The target is a DNA-binding helix-turn-helix protein from Phascolarctobacterium.

Target sequence: MLLQIRKQRLLKGLTQEELSRRSKISKSIIIGLENGKITVTTTKTLVRIAEALECSISKFFYNQSLIY

Starting nanobody, numbered sequentially: QVQLVESGGGVVQPGRSLRLSCAASGSISNILVVGWYRQAPGKQRELVASIFTLLGEINYADSVKGRFTISRDNSKNTMYLQMNSLKPEDTAVYYCYALKARVTGDIIELRPDYWGQGTQVTVSS

Predicted structure:
Amino acid sequence: MLLQIRKQRLLKGLTQEELSRRSKISKSIIIGLENGKITVTTTKTLVRIAEALECSISKFFYNQSLIY
Amino acid sequence: QVQLVESGGGVVQPGRSLRLSCAASGSISNILVVGWYRQAPGKQRELVASIFTLLGEINYADSVKGRFTISRDNSKNTMYLQMNSLKPEDTAVYYCYALKARVTGDIIELRPDYWGQGTQVTVSS
Repeated sequence: MLLQIRKQRLLKGLTQEELSRRSKISKSIIIGLENGKITVTTTKTLVRIAEALECSISKFFYNQSLIY
Repeated sequence: QVQLVESGGGVVQPGRSLRLSCAASGSISNILVVGWYRQAPGKQRELVASIFTLLGEINYADSVKGRFTISRDNSKNTMYLQMNSLKPEDTAVYYCYALKARVTGDIIELRPDYWGQGTQVTVSS
């Protein structure tokens, strides 16, 4: 399961670099969380990203599957 | 492995109620999210209601707020969705959902998520 950080970031119209700057989390960590390469993280990291996106961290955990 | 089994779907008239159940079995430790998704024909699967277990936070889709209530009974490993004042637009297959994540202090380790097979809810006059 992938954290829904990319969805929330795109809803706010931010680049990964802008999210990195606002959250003070490195761009490589943001990229790794978005593409699923990083599967172990911290609540501190997720809270910082959520605060920068002005959303609850719970928004990162909602899986949305497309079925056609 | 987690197995999720839904029940309680059916055909009802508008304005009536249904209660869905989702029984969980298997390796049910470390569940971070439980919830319900639905998919109407030709539409994307959407979140209906969820519980973020770490903080007890409950979230509802705007279209169901005030009509649907999610709850759980941890002694039975069962989650419920009470659906009141049903409308034709609530017609969909409803899926039970569970996300596992091991939380140890500040550390979060992501695990696979799990889906039930779905139960049909049809609201028509």

All structures and binding effects here are model predictions, not experimental findings.

## Step 1

What do Y97A and I107L do to the starting template? In CDR3, Y97 packs against target N63, while I107 grazes target V40 and T41.

The pair is predicted to diminish binding. A97 has no lasting contact, L107 stays peripheral, and binder D106 loses hydrogen bonds to target T43 and K44. Alanine is probably too short to replace the ring.

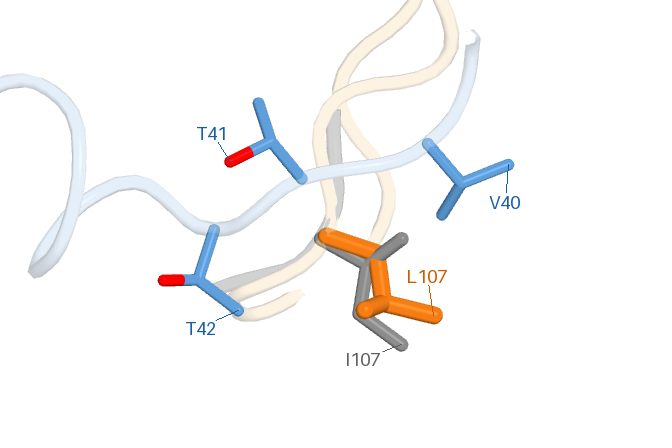
I107L beside target V40, T41 and T42, with the old side chain gray, the new orange and target residues blue. Each close-up shows one of several predicted models, with close polar atoms joined by dashes; the description keeps to bonds found in a majority of the models.

## Step 2

What about I107V with I108T? Beside the peripheral I107, I108 pairs its backbone with target T41 and packs against T43.

Predicted binding diminishes sharply, and no reliable complex emerges. Smaller, polar threonine may support this strand pairing poorly.

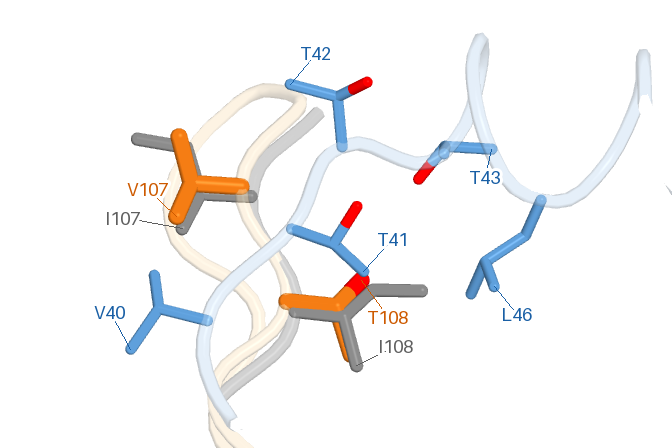
I108T and I107V near target V40 to T43 and L46.

## Step 3

How do N59S and R111L fare? N59 in CDR2 packs and hydrogen-bonds with target Y62; R111 in CDR3 skims target M1.

They are predicted to boost binding and enter the template. Both positions keep their contacts, and binder V33 now reaches Y62. Compact serine may leave that ring more room.

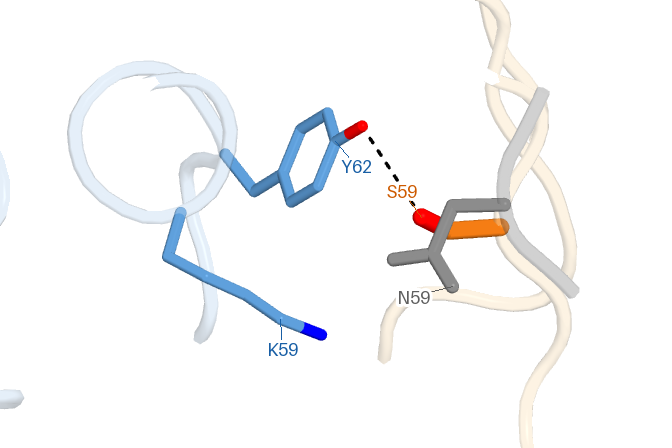
N59S beside target K59 and Y62.

## Step 4

What follows from L32S and L99D? Both leucines, in CDR1 and CDR3, rest on target F61, and L99 also meets M1.

The substitutions are predicted to diminish binding. S32 still touches F61, but D99 retains only M1. Polar groups likely suit this hydrophobic patch poorly.

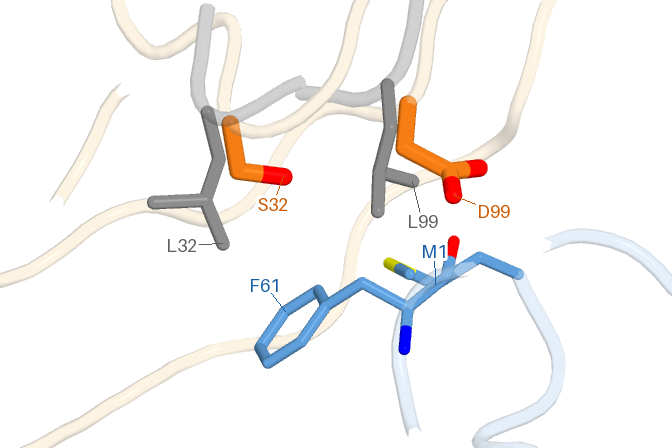
L99D and L32S beside target M1 and F61.

## Step 5

And V33L with L99F? V33 in CDR1 lies against target F61 and Y62, and L99 against M1 and F61.

Predicted binding is essentially unchanged, so the template stays. Both replacements keep their partners, suggesting room for larger hydrophobic groups.

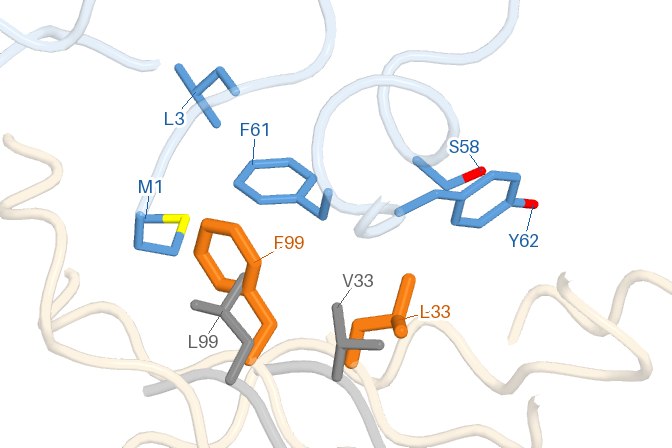
L99F and V33L near target M1, L3, S58, F61 and Y62.

## Step 6

What happens with S50D, S59A and E109R? In CDR2, S50 brushes target Y62 and S59 hydrogen-bonds to it; E109 in CDR3 rests on target V40.

The trio is predicted to diminish binding greatly, leaving the complex uncertain. Burying aspartate against Y62 may be costly, though no substitution is tested alone.

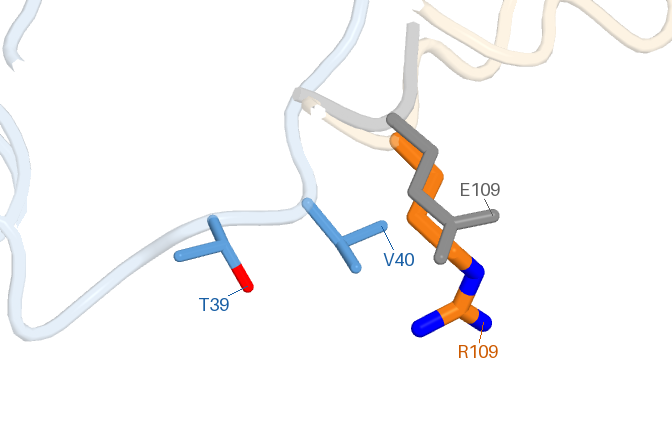
E109R beside target T39 and V40.

## Step 7

How does V33L do alongside S50L? V33 contacts target F61 and Y62, which S50 hardly reaches.

This combination is predicted to boost binding and becomes the template. L33 keeps both partners and L50 packs on Y62, although binder S59 loses its hydrogen bond there. Framework R45 gains backbone pairing with target L66. Since V33L appeared in a neutral step, better hydrophobic cover from L50 is the likelier cause.

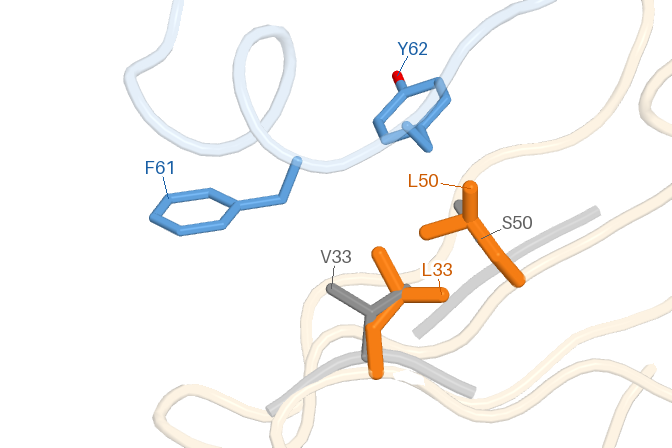
V33L and S50L beside target F61 and Y62.

## Step 8

What comes of L33F, L50E and D106N? L33 meets target F61 and Y62, L50 meets Y62, and D106 in CDR3 hydrogen-bonds with target T43 and the K44 backbone.

The model predicts greatly diminished binding, with no dependable placement. Glutamate again puts charge beside Y62, phenylalanine may crowd the rings, and asparagine may suit the helix start less than aspartate does.

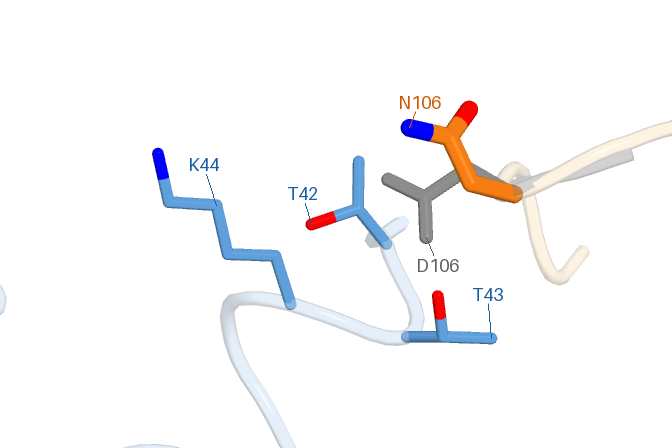
D106N beside target T42, T43 and K44.

## Step 9

What if CDR3 takes L99V, I108S and D113Y? L99 contacts target M1 and F61, I108 lies along T41 and T43, and D113 grazes M1.

Binding is predicted to diminish steeply, and the nanobody finds no convincing position. Shrinking residues 99 and 108 plausibly removes hydrophobic support.

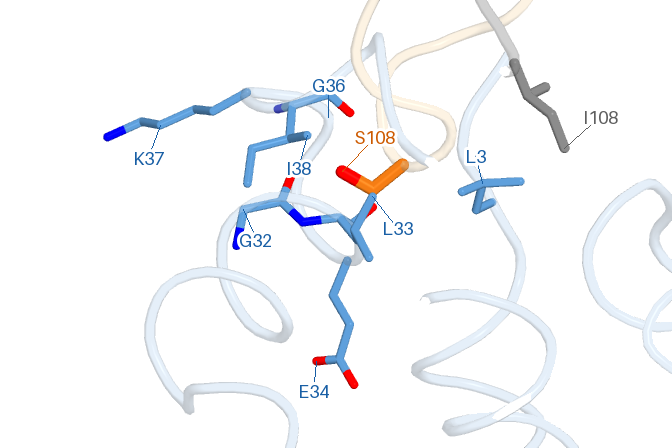
I108S, laid onto the template's pose, with target L3, G32, L33, E34, G36, K37 and I38.

## Step 10

How about L32I with E109R? L32 packs against target F61, and E109 against V40.

Together they are predicted to boost binding, and both are carried forward. The partners remain the same, so contacts do not explain the gain. Arginine at 109 is evidently tolerated, pointing to the other substitutions in step 6.

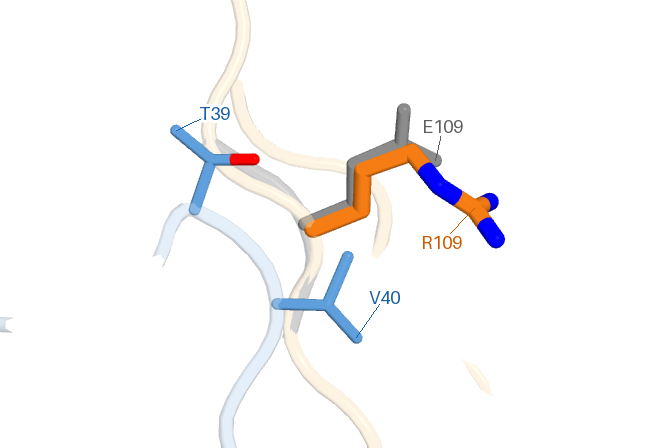
E109R near target T39 and V40.

## Step 11

What do L55Y, I107T and P112G bring? L55 in CDR2 rests on target I57, I107 skims V40 to T42, and P112 in CDR3 has no stable partner.

They are predicted to diminish binding. These positions keep their contact pattern, but binder L110 trades packing on target T39 for F61, perhaps reflecting a shifted loop.

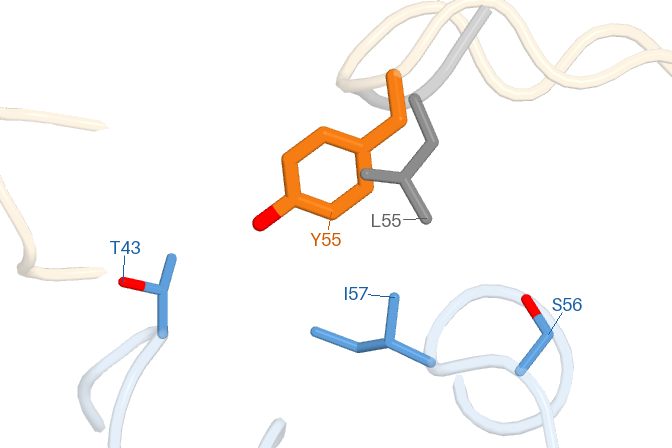
L55Y near target T43, S56 and I57.

## Step 12

What is the effect of I108V, R109W and L110R? This stretch runs along the target: I108 pairs with T41, R109 touches V40, and L110 pairs with T39 while packing on L3.

Predicted binding is heavily diminished, with no trustworthy arrangement. Position 108 shrinks again, and arginine probably fits poorly against hydrophobic L3.

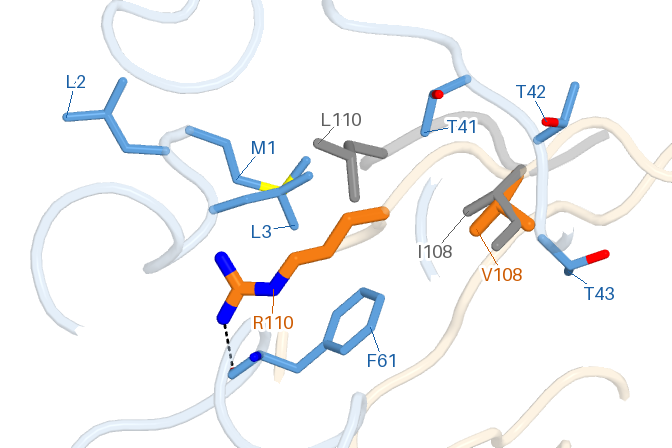
I108V and L110R near target M1 to L3, T41 to T43 and F61.

## Step 13

How do L55Y and P112G behave with L99F? L55 touches target I57, P112 lacks a partner, and L99 meets M1 and F61.

The set is predicted to boost binding and joins the template. Y55 and F99 keep those contacts, G112 brushes M1, and binder Y97 now packs on target Y62 and hydrogen-bonds to the F61 backbone. Glycine may let CDR3 settle around the larger F99. Compared with step 11, the difference could be adding F99, keeping I107, or both.

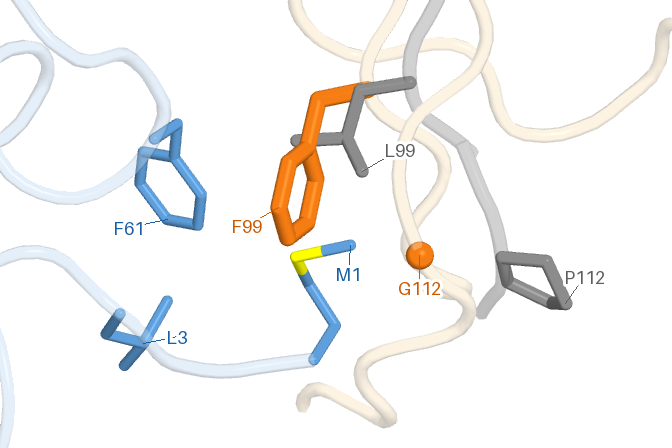
L99F and P112G beside target M1, L3 and F61.

## Step 14

What about Y97W and I107T? Y97 bonds to the target's F61 backbone and leans on Y62; I107 remains at the margin of V40 to T42.

The prediction is diminished binding. W97 keeps Y62 but, lacking the hydroxyl, loses the hydrogen bond. Binder I108 also loses packing on target T41 and L46, so either substitution could be responsible.

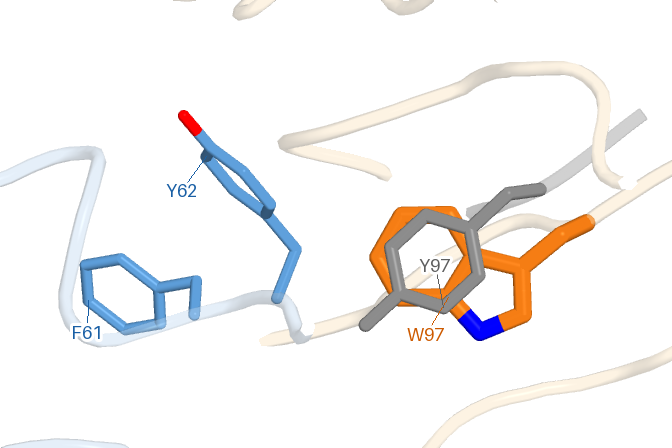
Y97W beside target F61 and Y62.

## Step 15

How do Y97G and F99L fare? Y97 engages target F61 and Y62, while F99 covers M1 and F61.

They are predicted to diminish binding severely, with no credible complex. Leucine served at 99 in earlier templates, so losing the tyrosine is the stronger suspect.

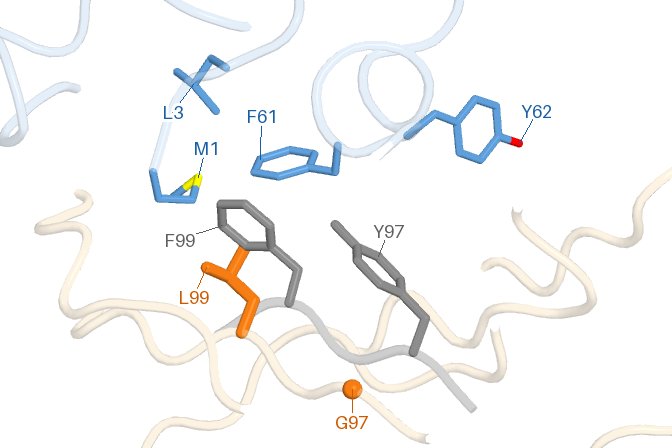
F99L and Y97G near target M1, L3, F61 and Y62.

## Step 16

What results from F99M and L110F? F99 packs on target M1 and F61, and L110 on L3 and T39.

Binding is predicted to diminish greatly. M99 keeps its partners and F110 additionally reaches M1, T41 and F61, but binder I32 leaves F61 and R45 loses its backbone pairing with target L66. The bulky ring may displace the rest of the interface.

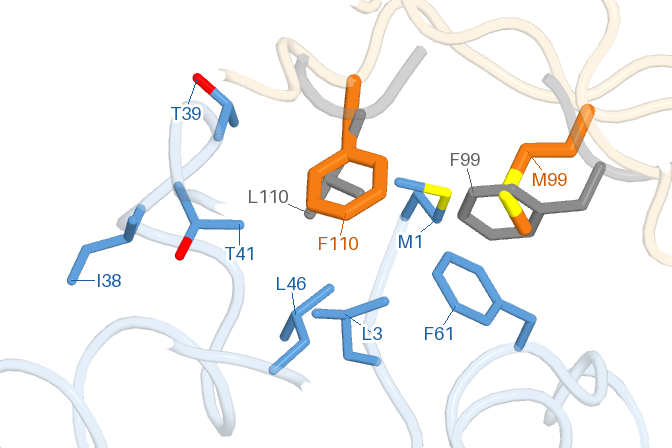
L110F and F99M near target M1, L3, I38, T39, T41, L46 and F61.

## What the target wants

The best design is the template from step 13, predicted to bind far better than the start. It carries L32I, V33L, S50L, L55Y, N59S, L99F, E109R, R111L and P112G.

Final sequence: QVQLVESGGGVVQPGRSLRLSCAASGSISNIILVGWYRQAPGKQRELVALIFTLYGEISYADSVKGRFTISRDNSKNTMYLQMNSLKPEDTAVYYCYAFKARVTGDIIRLLGDYWGQGTQVTVSS

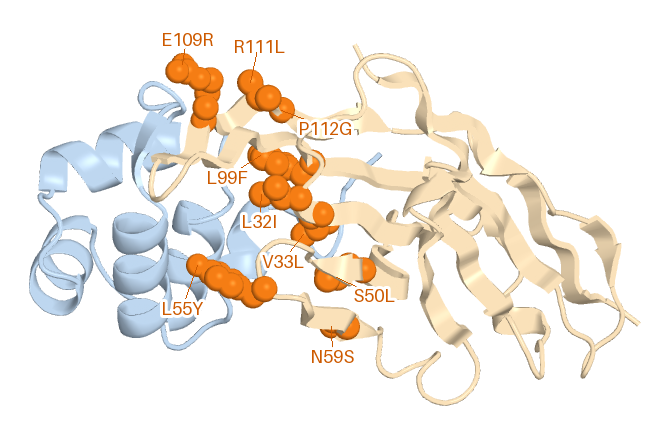
The final complex, with the target pale blue, the binder pale orange and changed side chains as orange spheres.

The predictions favor hydrophobic cover for target F61 and Y62, supplied by binder I32, L47, L50, F52 and F99, with Y97 adding both a ring and a hydrogen bond. They also favor CDR3 running along target T39 to K44, with aspartate at 106, isoleucine at 108 and leucine at 110. Around this core, binder Y55 meets target I57, E57 hydrogen-bonds to S56 and S58, and framework Y37, R45 and L47 hold the target's tail.

The models disfavor acidic residues at binder positions 50 and 99, replacing Y97 or I107, shrinking I108, and bulk or charge at 110. These warnings come from combined substitutions, so each position's share remains an inference.